Target, an *Acidithiobacillus caldus* oxidoreductase of the short-chain dehydrogenase/reductase family: MNTDFWRGKRCWLVGASSGIGAACARALADAGARVAISARDQAALDALLAELPQGTAEASSAHLAVAVDVRSDTAVASAWERVHGVWGGVDLLLYLAGNYLPARSWDLDVGRAQDILDINYLGALRAVSCVLPGFLAAGAGHIALTSSVAGLRGLPKSLYYGPSKAALTHLAEILRLDLESRGVRIQVIHPGFVATPLTAQNDFAMPHLLQPEEAAQLLLRGLERKAFEVHFPKAFTRRFHWLRCLPYSWYFPLIRRATGL

Starting nanobody (VHH): QVQLVESGGGLVQAGGTLKLSCAASGSISRFNILAWYRQAPGKQRELVASITSRGRTIYADSVKGRFTISKDNAENTLYLRMNSLKPEDTAVYYCKATEIDDYDATFYWGQGTQVTVSS

Predicted complex (target, then binder):
């Protein structure tokens, strides 16, 4: 990681109590950034905060732990007000919050679909709505939204997850079109498989599985670059770019064969 | 093409101590992350501990406070000191090195060393 890039950056990480998010918080703090870590579990945030290196003795340079349920407009606004009140603003919003529930279509539960969409998509919109006014006023800012290769085209067992991540990728494209000329950087992140408690429940093969620390290094190196899309590991994720180009008559037979359906 | 060779495994009584070594055929300073994994009979391979190039360590909950990961860049060796061993720690232990460049990760694995903890 490029420490000159991250030194002194004020980063709000939403979804940071475990998995990739916690690993990103650790890597950013080690690189000299300031992190505000947010998730629902305050105890997990406090434990993570205690692991982070303290910078200089400046109180305004301290890391922050701010619990939030991203499904609540008022909770997200209040969490932002806490971060803004201490730091005066942020340089990066990194949205990592997400829920994942593998499901097949015959087990469809619309209430679960709504809950996952509310966390994975609307939660991101709520966080963006908080930081965007300050970014526009400054003519500078960085928004990174964590989608998935599962959002690039339909895959088995991603009944709720895939659509929510596809919505994020689409949102990132729109935000880039609107905001790049206003000095606000927009990136979308398409990770492959990462070993977390959520993916530990999968009963299918996960090719090129990354540990959270490995994924965090690849993610943050991607954020140092100007490219709109951050995707990793390329040995796995490149195939999804080719799959996006296939006609449906080729796509469905290929995916049924590749996934054993 | 880096080769990793584990050593230091063996049979030990519960409560005992072992120190595993992983010797690399080249410089370990090139690796972004070094790790120990283990695989118990009938189970999937799991992370035990990792250390970044900057020295940050991560431990699985089941080994926190008992195991210590370390590295020696001059000797090109990764270590795992295992204290207060339990029968549940019985597994084949693997060394892993990860090189991260651009958008890819390259993994190097050792052949493994058996650790058996008798009750």
């Amino acid at each position: 990681m490029n420490t000159d890039f991250w030194r002194g950056k004020r980063c709000w990480l939403v979804g940071a109590s475990s998995g990739i998010g916690a690993a990103c918080a650790r890597a950013l703090a080690d690189a000299g950034a300031r992190v505000a870590i947010s998730a629902r579990d305050q105890a997990a945030l406090d434990a993570l905060l205690a692991e982070l290196p303290q910078g200089t003795a400046e109180a305004s340079s301290a890391h922050l732990a701010v619990a939030v349920d991203v499904r609540s407009d008022t909770a997200v606004a209040s969490a932002w007000e806490r971060v803004h009140g201490v730091w005066g603003g942020v340089d990066l919003l990194l949205y990592l919050a997400g829920n994942y529930l593998p499901a097949r279509s015959w087990d469809l539960d619309v209430g679960r679909a709504q809950d996952i969409l509310d966390i994975n998509y609307l939660g991101a919109l709520r966080a963006v709505s908080c930081v965007l006014p300050g970014f526009l006023a400054a003519g500078a800012g960085h928004i990174a939204l964590t989608s998935s290769v599962a959002g690039l085209r339909g895959l088995p067992k991603s009944l709720y997850y895939g659509p929510s991540k596809a919505a994020l990728t689409h949102l990132a494209e729109i935000l880039r079109l609107d905001l790049e000329s206003r000095g606000v950087r927009i990136q979308v992140i398409h990770p492959g498989f990462v070993a977390t408690p959520l993916t530990a429940q999968n009963d299918f093969a996960m090719p090129h599985l990354l540990q959270p620390e490995e994924a965090a290094q690849l993610l943050l190196r991607g954020l140092e670059r100007k490219a709109f899309e951050v995707h990793f590991p390329k040995a796995f994720t490149r195939r999804f770019h080719w799959l996006r180009c296939l006609p449906y008559s080729w796509y469905f037979p290929l995916i049924r064969r590749a996934t054993g359906l | 093409q880096v080769q990793l060779v584990e050593s230091g495994g063996g049979l030990v009584q519960a409560g005992g101590t072992l120190k595993l070594s992983c010797a690399a055929s080249g410089s370990i300073s090139r690796f972004n992350i070094l790790a120990w994994y283990r695989q118990a009979p009938g189970k999937q391979r799991e992370l035990v501990a990792s250390i970044t190039s900057r020295g940050r360590t991560i431990y699985a909950d089941s080994v926190k406070g008992r195991f210590t990961i370390s590295k020696d860049n001059a000797e090109n060796t990764l270590y795992l000191r295992m204290n207060s061993l339990k029968p549940e720690d019985t597994a084949v232990y693997y060394c892993k090195a990860t090189e991260i460049d651009d958008y890819d990760a390259t993994f190097y694995w050792g052949q493994g060393t058996q650790v058996t903890v008798s009750s």

Both chains are numbered sequentially. The site centers on a target helix carrying acidic Glu213 and Glu214, followed by Gln217, Leu218 and basic Arg221. Loop residues Leu210, Gln211, Arg225 and Lys234 flank it, and Arg26 and Asp30 form a separate patch. The nanobody meets this surface with all three CDRs and with framework residues Tyr37 and Leu47, which contact target Gln211.

All structures and binding effects described here are computed predictions, not measurements. Each candidate is built on and compared with the current lead, initially the starting nanobody. Mutations are always in the binder.

## Candidate 1: I33A+K96G

Binder Ile33 in CDR1 rests against target Glu213 and Glu214, and Lys96 in CDR3 forms a salt bridge with Glu214. With both shortened, predicted affinity decreases sharply, and the pair is discarded. The variant cannot be placed reliably on the target. Lost packing, lost charge pairing or both could be responsible.

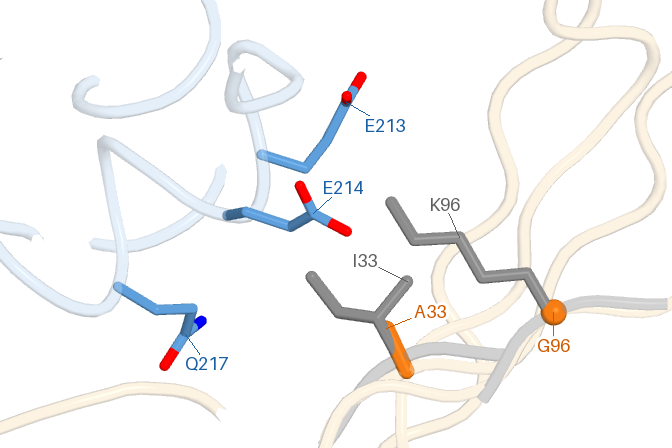
I33A+K96G overlaid on the lead's pose near target Glu213, Glu214 and Gln217, with old side chains gray, new ones orange and target residues blue. Throughout, dashed lines are the polar contacts of just the one model drawn; only those that persist from model to model count as bonds in the text.

## Candidate 2: T98Y

Thr98 in CDR3 hydrogen-bonds to target Glu214 and lies against it. Tyrosine is predicted to be very harmful, so threonine stays. No dependable binding pose emerges. The aromatic ring is probably too large for a spot where a short side chain already reaches the glutamate.

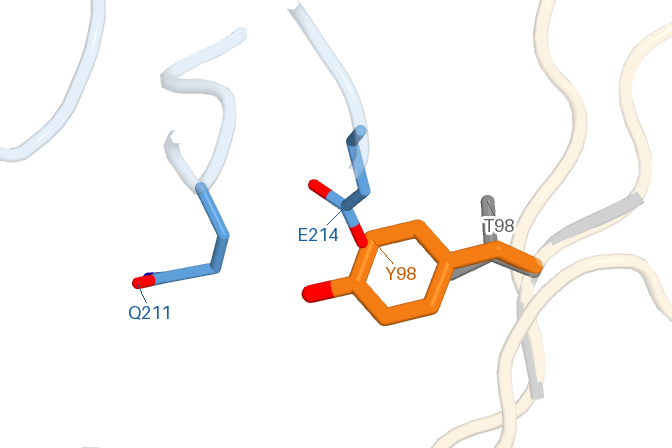
T98Y overlaid on the lead's pose, with target Gln211 and Glu214.

## Candidate 3: Y103D+D104E

In CDR3, Tyr103 contacts target Arg225 and Lys234 and shares a backbone hydrogen bond with Lys234. Asp104 also touches Lys234 and hydrogen-bonds to the backbone of Lys234 and Ala235. Predicted affinity increases, and this candidate becomes the current lead.

The hydrogen bonds give way to salt bridges, from Asp103 to Lys234 and from Glu104 to target Arg238. Acidic side chains plausibly suit this basic patch, although neither mutation can be credited separately.

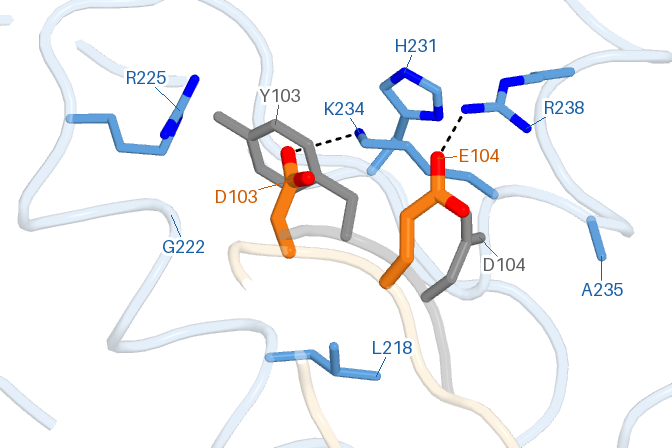
Y103D+D104E with target Arg225, Lys234, Ala235 and Arg238.

## Candidate 4: I100M

In the current lead, Ile100 of CDR3 sits against target Gln217, Leu218 and Arg221. Methionine is predicted to be helpful and is carried forward.

Met100 keeps those neighbors and also reaches Glu214. Nearby, binder Asp102 gains a backbone hydrogen bond to target Arg221, and Asp103 a salt bridge with Arg225. The flexible, unbranched side chain may follow the helix surface more closely and let the loop settle.

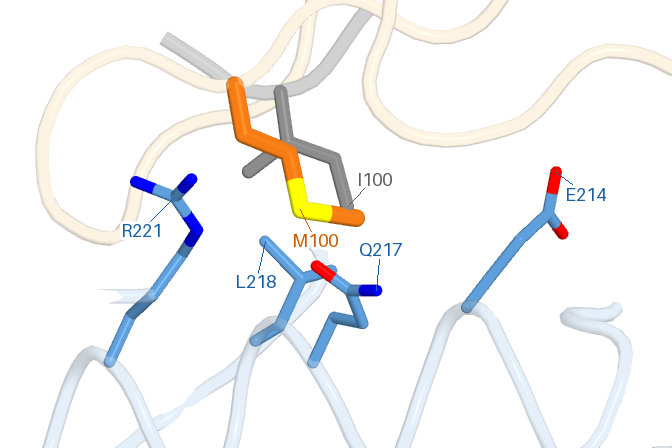
I100M with target Glu214, Gln217, Leu218 and Arg221.

## Candidate 5: A105V

The methyl group of Ala105 in CDR3 touches target Leu218. Valine brings a large decrease in predicted affinity and is not kept.

Val105 adds contact with target Pro233, and binder Asp103 now rests on Lys234. However, Asp102 loses its backbone hydrogen bond to Arg221, and Asp103 loses its packing against Arg225. The branched side chain seems to displace the loop, costing more than the added hydrophobic contact returns.

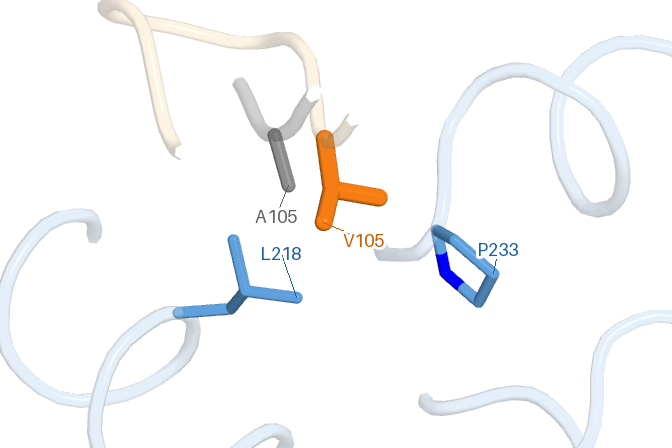
A105V with target Leu218 and Pro233.

## Candidate 6: D102G

Asp102 in CDR3 lies against target Arg225 and forms a salt bridge with it, while its backbone hydrogen-bonds to Arg221. With glycine, predicted affinity increases, giving a new lead.

Only the backbone hydrogen bond remains, so the contacts do not explain the gain. Glycine may ease the turn of the loop, and neighboring Asp103 still supplies a charge partner for Arg225.

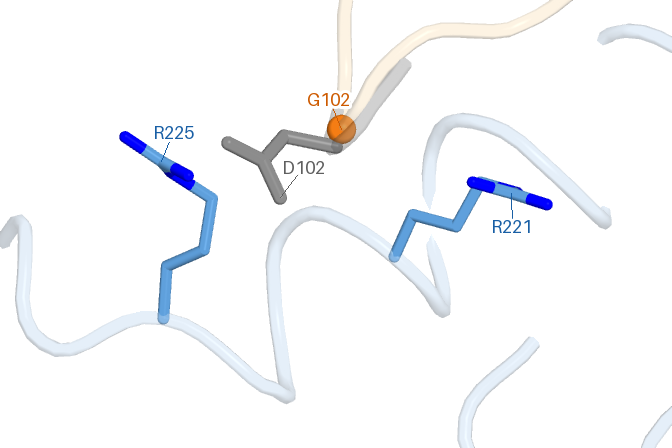
D102G with target Arg221 and Arg225.

## Candidate 7: F107N

Phe107 in CDR3 covers target Leu210. Asparagine is predicted to be strongly harmful, and the lead is unchanged. The variant has no well-defined position on the target. A small polar amide is probably a poor substitute for a ring that shields a leucine from water.

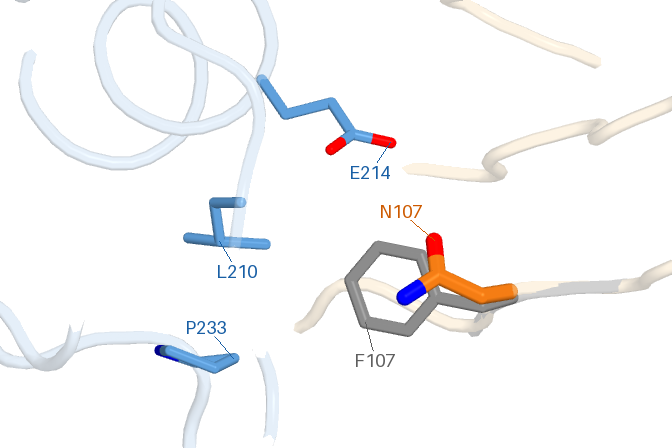
F107N overlaid on the lead's pose, with target Leu210, Glu214 and Pro233.

## Candidate 8: S50N

Ser50 in CDR2 only grazes target Glu213. Predicted affinity decreases with asparagine, so serine is retained.

Asn50 does hydrogen-bond to Glu213, but binder Ile33 loses its contact with target Gln217. Making room for a longer side chain may shift the nanobody enough to outweigh the new bond.

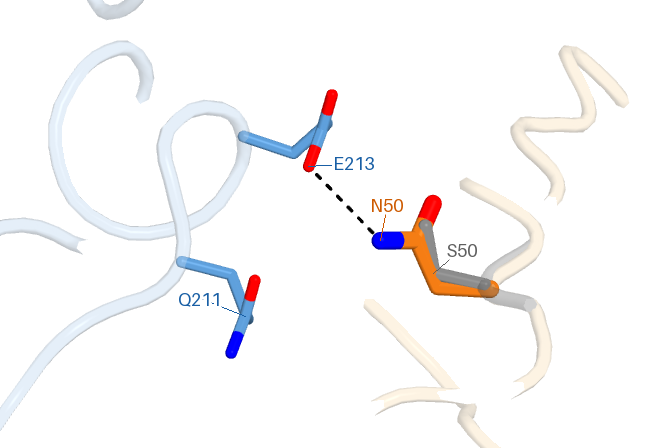
S50N with target Gln211 and Glu213.

## Candidate 9: S50E+D103S

Ser50 sits at the edge of contact with target Glu213. Binder Asp103 lies against target Arg221 and Arg225 and forms salt bridges with Arg225 and Lys234. Together the mutations greatly decrease predicted affinity, and both are dropped.

No reliable pose is found. Glutamate would bring extra length and a like charge toward Glu213, while serine cannot form salt bridges. Either could account for the loss.

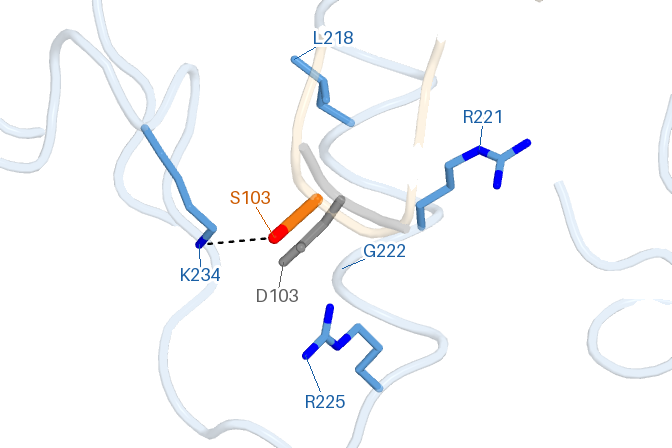
The D103S mutation with target Arg221, Arg225 and Lys234.

## Candidate 10: N32D

Asn32 in CDR1 makes only marginal contact with target Gln217 and Arg221. Aspartate is predicted to be harmful and is set aside.

Asp32 forms a salt bridge with Arg221, yet binder Ile33 again loses contact with Gln217. The new pairing may pull CDR1 out of position, and an exposed salt bridge often gains little over contact with water.

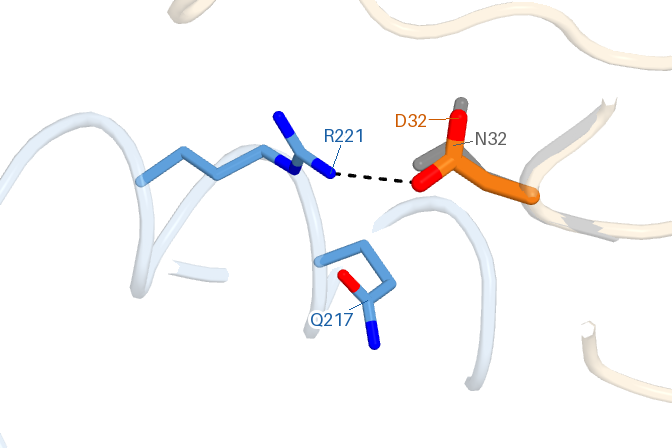
N32D with target Gln217 and Arg221.

## Candidate 11: R56Q+D103T

Arg56 in CDR2 forms a salt bridge with target Asp30 and also lies against the like-charged Arg26. Binder Asp103 pairs with target Arg225 and Lys234 and touches Arg221. Predicted affinity decreases, and the current lead stands.

Gln56 keeps only the Arg26 contact, and Thr103 only that with Arg221. Binder Arg54 takes over the salt bridge to Asp30, while Ile33 slips off Gln217. Relieving the repulsion with Arg26 apparently does not offset the combined losses.

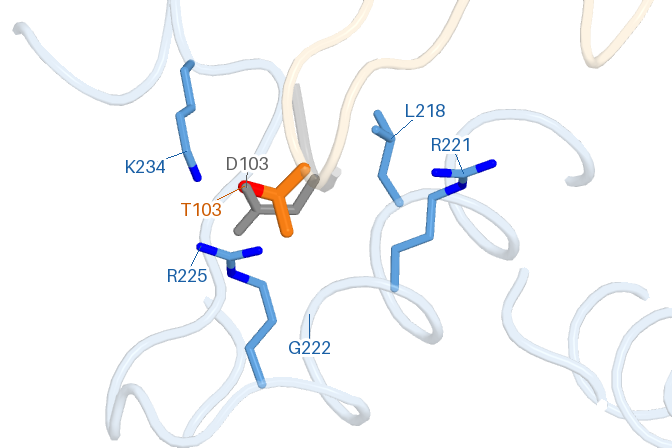
The D103T mutation with target Arg221, Arg225 and Lys234.

## Candidate 12: I33R+D103P

Binder Ile33 fits against target Glu213, Glu214 and Gln217, and Asp103 bridges target Arg225 and Lys234. This combination is predicted to be highly harmful and is not adopted.

Its binding pose is uncertain. Arginine complements the glutamates in charge but may be too long for the space, and proline both removes a charge and constrains the CDR3 backbone. Their effects cannot be separated.

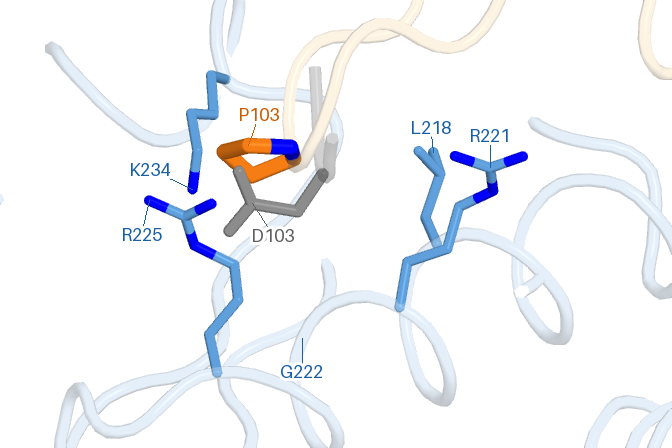
The D103P mutation overlaid on the lead's pose, with target Arg221, Arg225 and Lys234.

## Candidate 13: I58T+K96Q

Ile58 in CDR2 contacts target Arg26 and Glu213, and binder Lys96 pairs with target Glu214. Predicted affinity decreases steeply, so neither mutation is kept.

Thr58 hydrogen-bonds to Glu213 but no longer reaches Arg26, and Gln96 only brushes Gln211 and Glu214. As in candidate 1, removal of the lysine accompanies a large loss. This suggests that its salt bridge matters, though neither candidate isolates it.

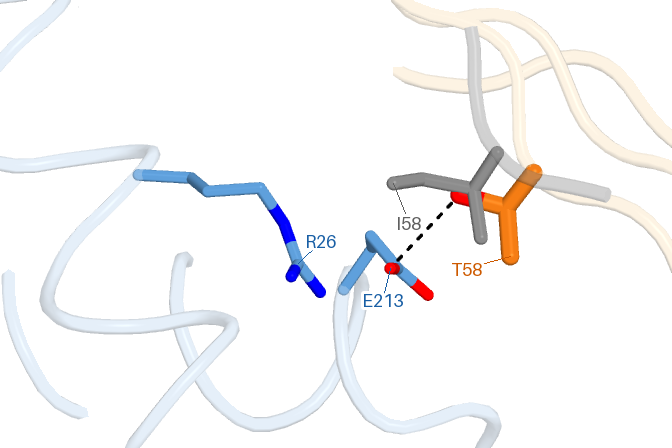
The I58T mutation with target Arg26 and Glu213.

## Candidate 14: T98I+D103E

Binder Thr98 hydrogen-bonds to target Glu214, while Asp103 touches target Arg221 and forms salt bridges with Arg225 and Lys234. The pair is predicted to be very harmful and leaves the lead in place.

Ile98 touches Glu214 but cannot hydrogen-bond to it. Glu103 keeps the Lys234 salt bridge, losing the one with Arg225 and the Arg221 contact. Both the missing hydroxyl and the longer acid may contribute.

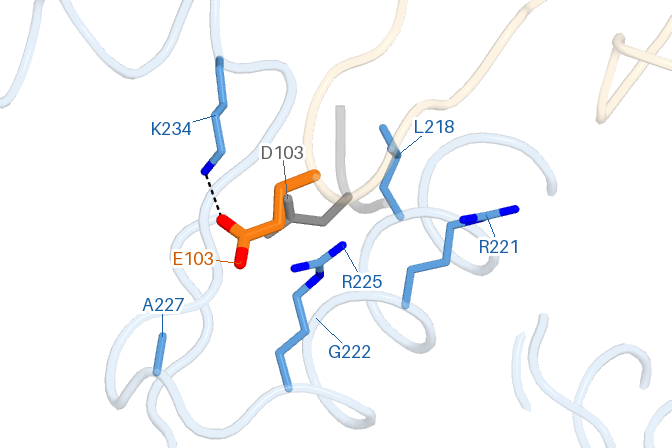
The D103E mutation with target Arg221, Arg225 and Lys234.

## Best design and target preferences

The best design carries I100M+D102G+Y103D+D104E, all in CDR3. Its interface is modelled with confidence, and its predicted affinity is far higher than that of the starting nanobody.

Final sequence: QVQLVESGGGLVQAGGTLKLSCAASGSISRFNILAWYRQAPGKQRELVASITSRGRTIYADSVKGRFTISKDNAENTLYLRMNSLKPEDTAVYYCKATEMDGDEATFYWGQGTQVTVSS

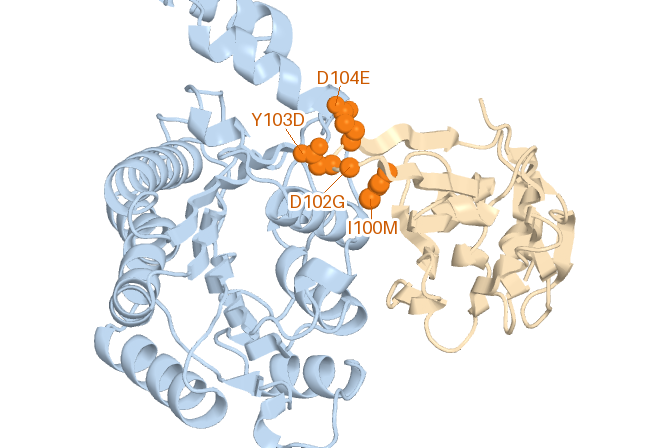
The final complex, with the target pale blue, the binder pale orange and side chains that differ from the start shown as orange spheres.

The predictions favor a CDR3 that matches the changing charge along the site. At the acidic end, target Glu214 is met by a positive Lys96 and the small hydroxyl side chain of Thr98. At the basic end, Asp103 pairs with target Arg225 and Lys234, and Glu104 with Arg238. The evidence for binder positions 96, 103 and 104 comes only from paired mutations.

Single mutations support a flexible hydrophobic methionine at binder position 100 along the helix, glycine at 102, a small alanine at 105 against target Leu218, and a large nonpolar ring at 107 over Leu210. Binder Ile33 and Ile58 add packing around target Glu213, and Arg56 pairs with Asp30, although none is tested alone.

The predictions disfavor extra bulk at binder positions 50, 98 and 105, a small polar residue at 107, and an acid at 32. A new hydrogen bond, salt bridge or hydrophobic contact does not appear worthwhile here when it disturbs the existing fit of CDR1 and CDR3 against the target.